Antibody Fv design against a bacterial IS200/IS605 family transposase

The starting design was an antibody Fv that sat on a mostly helical face of an IS200/IS605 family transposase. All structures here, and every gain, loss or tie in binding, were computational estimates rather than measurements.

Target: MPHRSFSKIYLHITWHTKENRPLIDQKSLKSLQQLVRIRCEIEREVQFITFGGYQNYVHLAVKIPPTLNISKWIGEIKGYTSHELTTRTQTKQFSWQEGYGVVSFSSRDFNMIVNYVENQEEHHQSNNLFDNLEKITE

Starting design: VH: EVQLQESGPGLVKPSQSLSLTCTVTGYSITGWFEWNWLRQLPGNKLEWMGYITTSGDTEYNPSLKRRISITRDTSKNQFFLQLNSVTTEDTATYYCARSRVSLHNYFKYWGQGTSVTVSS VL: DIQMTQTTSSLSASLGDRVTISCRASQDIDSMLNWYQQKPDGTVKLLIYYAQVLKSGVPSRFSGSGSGTDYSLTISNLDQDDIATYFCQQGYTEPYTFGGGTKLEIK

Predicted structure:
């Protein structure tokens, strides 16, 4: 029998390239956005919001269902994107660093989070980084 | 703060080439953005013309692809529009603009625009 | 090419009013819809991207909504500074295309 539950879970997720090496260029960033969006669309009740990044890291904003195994799902995204990016660019040096950062955010902060993710290049150059969104470790 | 400014002749004769310069200040054009040309034709018809990327790759509107060229001079932090074989239908206000490298395109910063008339 | 349609070419309203400007895409653009303000002097500014996200610094009296093919821009508490032409633009696929604009006048 179906059950009705209310759920509104927004996540900001970040992860880095292996050893923070600058492995992402403009073409691969665009490819990564496409690949991540595909993985979000495949997963039931996940809603892609936005994706951004810089030379050595990426940020993802999504809405998720409460039943999602977050750590497993992020691992699948990282494995899929690493494989597909290597295949598309014919490079064997692209890999992700182990680990990720996840922070929830409210709908009140939606615009602020999307602006932050969409403008990573500007935020990095202006030294305008939000510490709570950049965390990967305690 | 990023600023873009268009410059070039305001009058061009039919069959000649239109050449415009976009001068960028506050950010390097070798940064991670797409550097666009747009125009507004009579009747409020805004048209995306094309862009050049950090790596020098270009993408053009198919309607203009045989006549358009976008180039850059990174030492002057400028990028250029050349539109060949112009007609009076190319009379417009021309804008340069910066967009993010993304599947979700939007033009965050615009120049002030420069009016170009194609007339004999 | 994706055709963007703004069926209303001009609106007239009073200071303090709320107005809504509509935009329709010829196909689903997955909320990749942007709104621009063009002042009478020809300067253009981004207001909203991704259908509903306000660009930093844009007053909260501007809001966007919609999905699929139907989108709208709402301006609340109209101010004299809002006299402009408003354009929608799809950022979903090249060539990126614009609506025909909606001119807002304050009576």
């Amino acid at each position: 029998m179906p059950h009705r539950s209310f759920s509104k879970i927004y996540l900001h997720i970040t992860w880095h390239t292996k050893e923070n090496r600058p492995l992402i260029d403009q073409k691969s960033l665009k490819s990564l956005q496409q690949l991540v969006r595909i993985r979000c669309e495949i997963e039931r009740e996940v809603q892609f919001i936005t994706f951004g990044g810089y030379q050595n890291y990426v940020h993802l904003a999504v809405k998720i269902p409460p039943t999602l195994n977050i750590s497993k799902w992020i691992g699948e995204i990282k494995g899929y994107t690493s494989h597909e990016l290597t295949t598309r660019t014919q490079t064997k040096q692209f890999s992700w660093q182990e680990g990720y950062g996840v922070v929830s955010f409210s709908s009140r902060d939606f615009n602020m989070i999307v602006n932050y993710v969409e403008n990573q290049e500007e935020h990095h150059q202006s030294n305008n980084l939000f510490d709570n969104l950049e965390k990967i470790t305690e | 703060e990023v600023q873009l400014q268009e410059s070039g002749p305001g009058l061009v004769k039919p069959s000649q080439s239109l050449s415009l310069t976009c001068t960028v200040t506050g950010y390097s054009i070798t940064g991670w953005f797409e550097w666009n040309w747009l125009r507004q034709l009579p009747g409020n018809k805004l048209e995306w013309m094309g862009y050049i990327t950090t790596s020098g790759d270009t993408e053009y509107n198919p309607s203009l692809k045989r006549r358009i060229s976008i180039t850059r001079d990174t030492s002057k932090n400028q990028f250029f529009l050349q539109l060949n074989s112009v007609t009076t239908e190319d009379t417009a206000t021309y804008y340069c603009a910066r967009s993010r490298v993304s599947l979700h395109n939007y033009f965050k910063y615009w120049g002030q625009g420069t009016s170009v008339t194609v007339s004999s | 090419d994706i055709q963007m349609t703004q069926t209303t070419s001009s609106l007239s309203a009073s200071l303090g009013d709320r107005v809504t400007i509509s935009c329709r895409a010829s196909q689903d653009i997955d909320s990749m819809l942007n709104w621009y303000q063009q002042k009478p002097d020809g300067t253009v500014k981004l207001l909203i991207y991704y259908a509903q996200v306000l660009k930093s610094g844009v007053p909260s009296r501007f809001s966007g909504s919609g999905s699929g093919t139907d989108y709208s821009l709402t301006i609340s508490n109209l101010d004299q500074d809002d006299i402009a032409t408003y354009f929608c633009q799809q950022g979903y696929t090249e060539p990126y295309t614009f609506g025909g604009g909606t001119k807002l006048e304050i009576k």

Numbering is sequential along each chain. Antibody residues are labelled heavy or light, and all others belong to the target. Heavy CDR-H1 and CDR-H2 gathered around Q26, CDR-H3 reached Q33 and E118, and light CDR-L2 lay along N111, V114 and N115. Each candidate was made from, and compared with, the best design so far, called the reference.

Candidate 1. Light V53N with light L54Q was a probable large impairment. In CDR-L2, light V53 had rested against N111 and V114, and the light L54 backbone had hydrogen-bonded to N115. The candidate could not be placed reliably, perhaps because polar amides made a poor partner for V114.

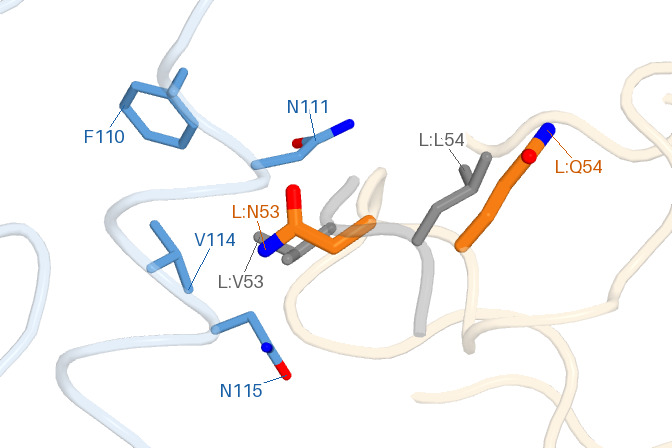
Light V53N and L54Q near target N111, V114 and N115, with old side chains gray, new ones orange and target residues blue. Only one of the repeated predictions is pictured each time, with dashes for its possible hydrogen bonds; only those that persist from model to model count as bonds in the text.

Candidate 2. Heavy W32M, F33K, T54S and S55D yielded a binder predicted to grip more firmly. In CDR-H1, heavy M32 covered less than the tryptophan but still met D25, Q26, L29 and Y54. Heavy K33 replaced a ring lying against E121 and E122 with a salt bridge to E121, plausibly a better match for that acidic patch. In CDR-H2, heavy S54 kept the hydrogen bonds to Q26, and heavy position 55 remained peripheral. No substitution could be credited alone, and all four entered the reference.

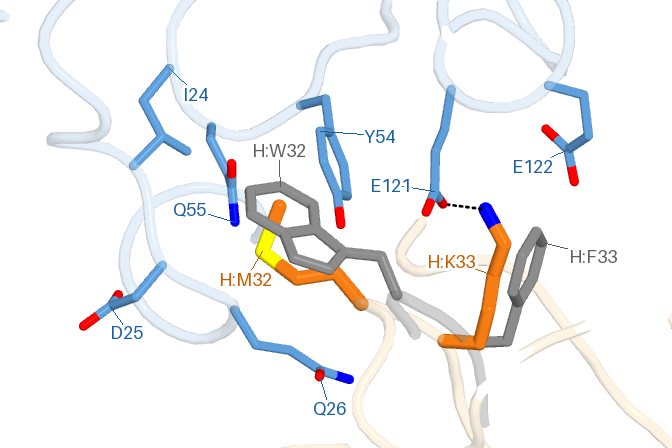
Heavy W32M and F33K near target Q26, Y54, E121 and E122.

Candidate 3. With heavy R98W and light Y49R, the binder was expected to bind less strongly. Heavy W98 in CDR-H3 touched E122 but could not form the arginine's salt bridge. Light R49, a framework residue, kept the hydrogen bond to N115 and paired with E118, but gave up contact with V114. Heavy R100 meanwhile lost its own salt bridge to E118, so the new pairing may merely have displaced an old one.

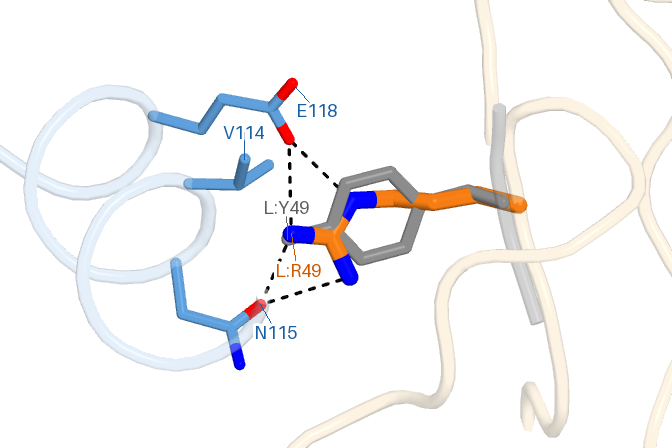
Light Y49R near target V114, N115 and E118.

Candidate 4. Per the model, heavy S54L, heavy K108V and light Y49D probably lowered affinity sharply. No dependable placement emerged. The substitutions removed side chains that had hydrogen-bonded to Q26, N119 and N115, respectively. Light D49 would also have brought a negative charge near E118, a possible source of repulsion.

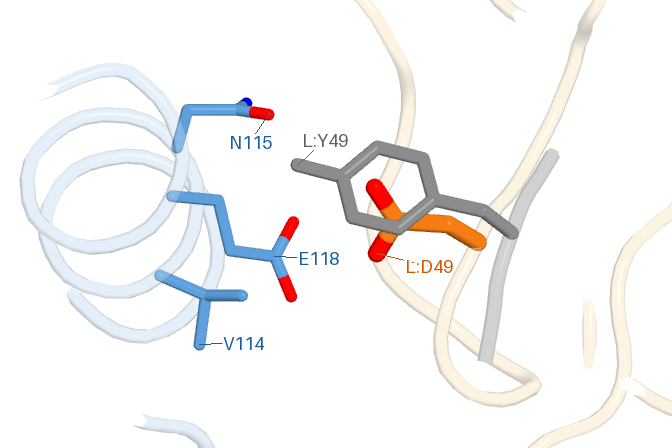
Light Y49D near target V114, N115 and E118.

Candidate 5. Heavy T53R, S54I and D55R amounted to a probable large impairment, leaving the binding position uncertain. Heavy T53 had leaned on Q26, heavy S54 had hydrogen-bonded to it, and heavy D55 had grazed it. Bulkier side chains may have crowded Q26, and the arginines may have been repelled by nearby K27.

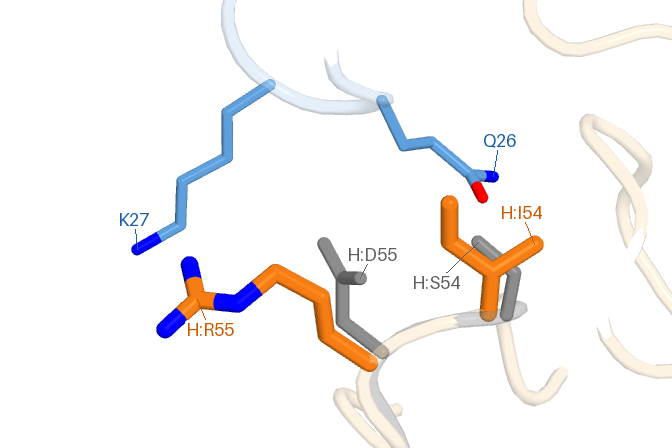
Heavy D55R and S54I, overlaid on the reference pose, near target Q26 and K27.

Candidate 6. Heavy M32R with light K55Y gave a predicted grip far weaker than the reference's, with no trustworthy complex. Light K55 had only brushed N115, so suspicion fell on heavy R32. Its charge may have been poorly accommodated against L29 and Y54, despite acidic residues nearby.

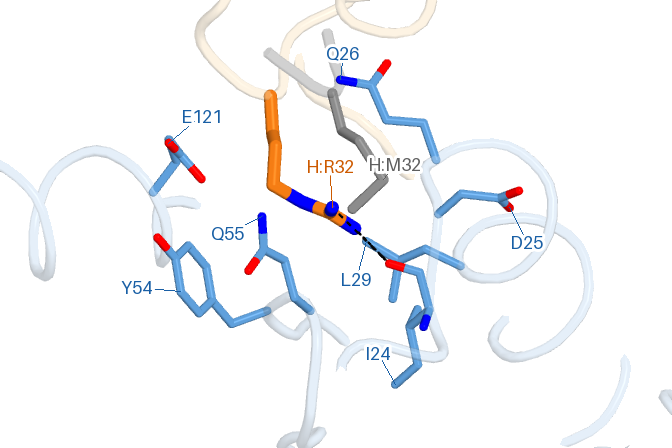
Heavy M32R near target D25, L29, Y54 and E121.

Candidate 7. After heavy M32D, heavy Y106F and light Y50H, the binder was expected to bind much less strongly and could not be positioned with confidence. Both tyrosines had hydrogen-bonded to E118. A short aspartate would probably also have lost the methionine's reach to L29 and Y54 while placing like charge beside D25.

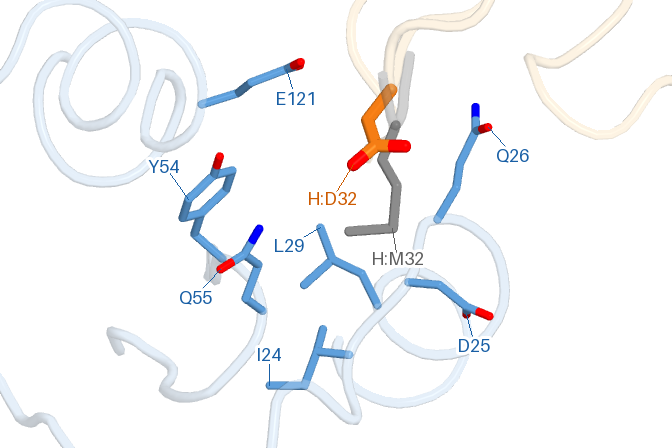
Heavy M32D near target D25, L29, Y54 and E121.

Candidate 8. Per the model, heavy R100P with light Q52K probably boosted affinity. Heavy P100 hardly reached E118, surrendering the arginine's salt bridge and its hydrogen bonds to the F51 and E118 backbones. However, heavy S102 gained a hydrogen bond to E118, and light K52 settled against F110, which the glutamine had only skimmed. Proline may have steadied CDR-H3, although the two effects were not separated. Both substitutions entered the reference.

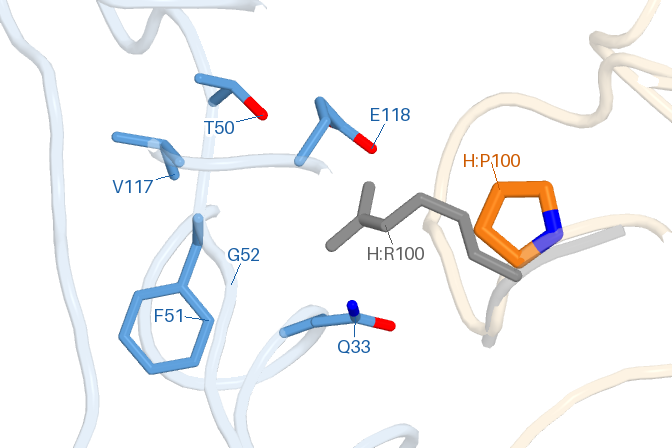
Heavy R100P near target F51 and E118.

Candidate 9. Heavy Y106F with light K52S, L54Y and K55R was a probable wash. Heavy F106 still touched E118 but lacked the hydrogen bond, light Y50 lost its contacts with V114 and E118, and light S52 fell short of F110. Light Y54 added packing and a backbone hydrogen bond at N111, which may have compensated. Light R55, like the lysine, scarcely reached N115. The reference was retained.

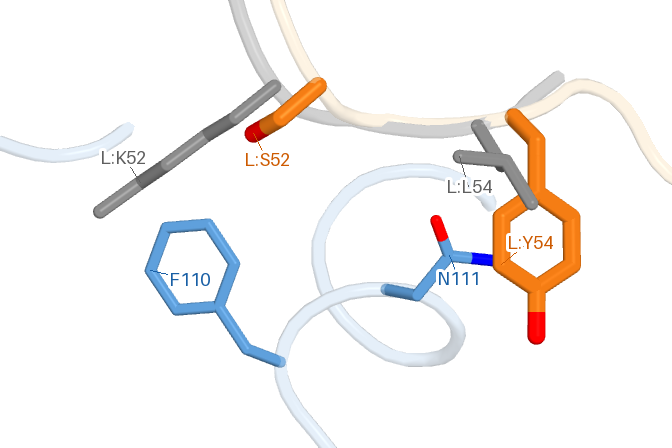
Light L54Y and K52S near target F110 and N111.

Candidate 10. Heavy H104N, heavy K108S and light E94S yielded a binder modelled to grip more firmly. Heavy 104 and light 94 made no lasting target contact before or after, and heavy S108 gave up the hydrogen bond to N119. Heavy K33 also lost its salt bridge to E121, although it paired with E122 in this design. The contacts did not explain the gain. All three substitutions entered the reference.

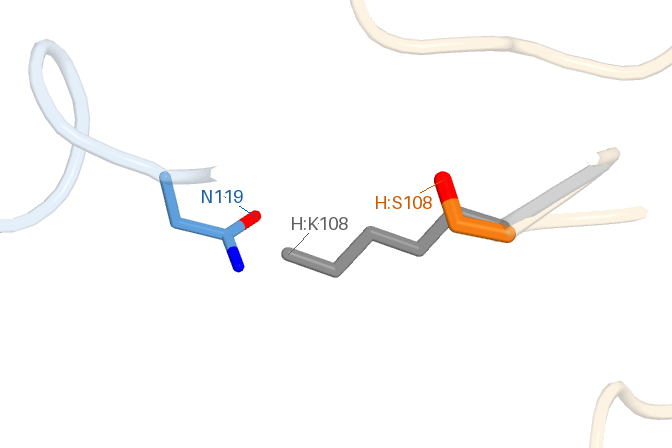
Heavy K108S near target N119.

Candidate 11. With heavy E34P and D55E, the binder was expected to bind about as strongly. Heavy P34 exchanged a salt bridge with K30 for contact with Q26. The longer heavy E55 hydrogen-bonded to the Q26 and K27 backbones but remained near the like charge of D25. Heavy M32 and heavy K33 lost contacts with Q26, so gains and losses apparently cancelled. Neither substitution was kept.

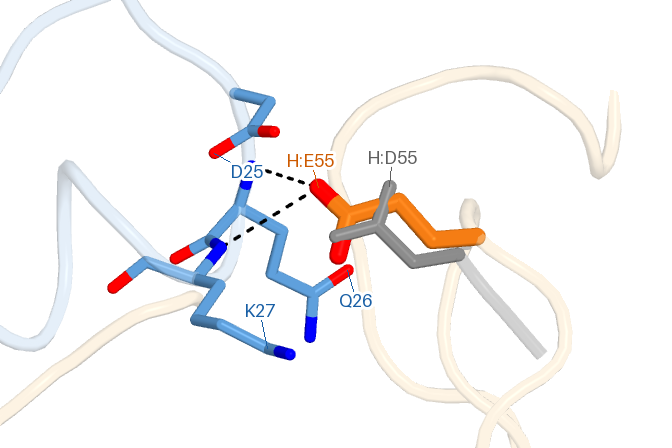
Heavy D55E near target D25, Q26 and K27.

Candidate 12. Per the model, heavy L103F with light Y49E probably lowered affinity steeply, and no credible arrangement was found. Heavy L103 had nestled among Q33, Q34, R37 and F48, where a rigid ring may not have fitted. Light E49 removed the tyrosine that met V114 and N115 and, like the earlier aspartate, would have put an acid near E118.

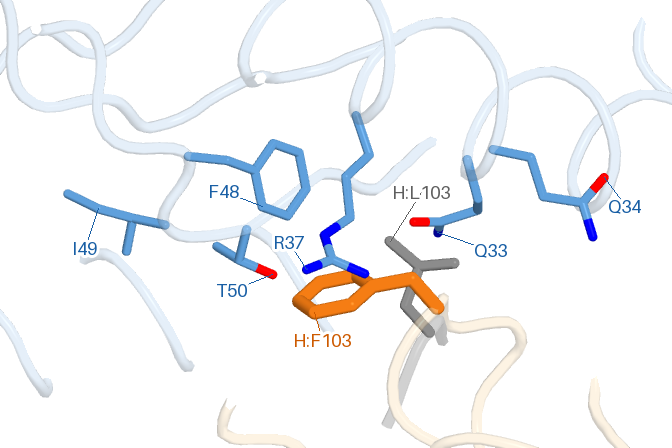
Heavy L103F near target Q33, Q34, R37 and F48.

Candidate 13. Heavy M32V with light Y50F was a probable impairment. Heavy V32 kept contact with Q26 and gained a backbone hydrogen bond to E121, but lost D25, L29 and Y54. Light position 50 was marginal with either ring, so the shorter reach of valine seemed the likelier cause.

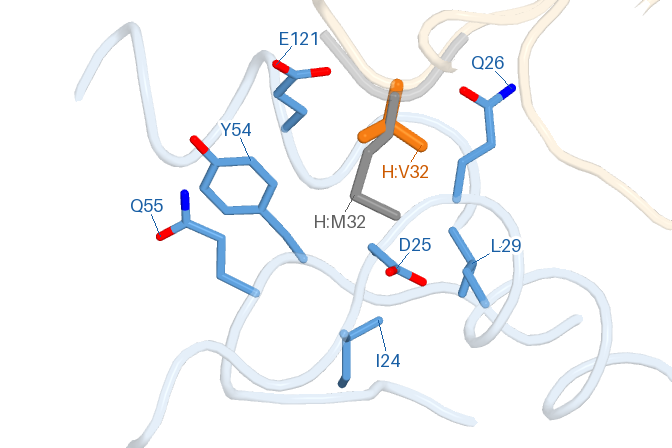
Heavy M32V near target D25, Q26, L29, Y54 and E121.

Candidate 14. Heavy K33Q, E34Y and P100D with light V53T gave a much weaker predicted grip and no reliable binding position. The first two removed the charges that had paired with E122 and K30. Heavy D100 would have set an acid near E118, and light T53 a hydroxyl near V114. Any of these could have contributed.

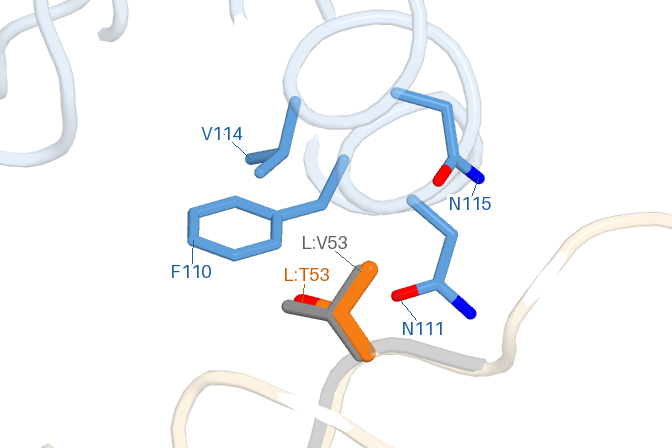
Light V53T, overlaid on the reference pose, near target F110, N111, V114 and N115.

The best design overall was candidate 10, which had a confidently modelled interface and was predicted to bind far better than the start. It carried heavy W32M, F33K, T54S, S55D, R100P, H104N and K108S, with light Q52K and E94S.

Final design: VH: EVQLQESGPGLVKPSQSLSLTCTVTGYSITGMKEWNWLRQLPGNKLEWMGYITSDGDTEYNPSLKRRISITRDTSKNQFFLQLNSVTTEDTATYYCARSPVSLNNYFSYWGQGTSVTVSS VL: DIQMTQTTSSLSASLGDRVTISCRASQDIDSMLNWYQQKPDGTVKLLIYYAKVLKSGVPSRFSGSGSGTDYSLTISNLDQDDIATYFCQQGYTSPYTFGGGTKLEIK

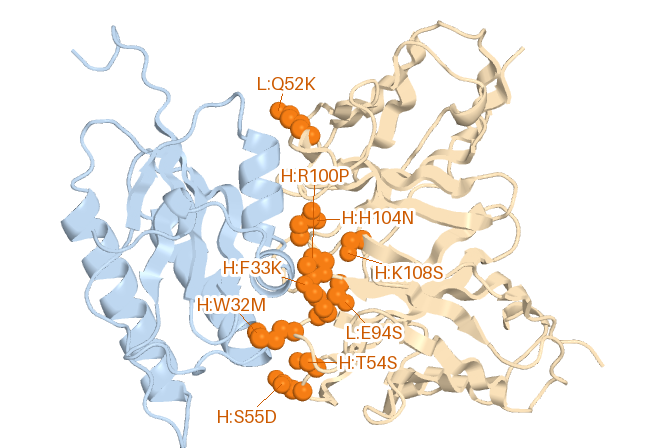
The whole final complex, with the target pale blue, the binder pale orange and side chains that differ from the start as orange spheres.

Because substitutions always came in groups, preferences at single positions remained inferences. The predictions favored a long, uncharged side chain at heavy 32 to reach L29 and Y54, and small hydroxyl-bearing residues at heavy 53 and 54 around Q26. They also favored leucine at heavy 103 near F48, and tyrosine at light 49 with valine at light 53 over V114.

Around these contacts, the best design matched the target's charges: heavy K33 and heavy R98 met E122, heavy E34 met K30, heavy D57 met K27, and light D30 met R37. Hydroxyls at heavy 102 and 106 served E118, and no salt bridge there was needed. The predictions argued against charged or short residues at heavy 32, bulky hydrophobic ones at heavy 54, polar ones at light 53, and acids near E118 at light 49 or heavy 100.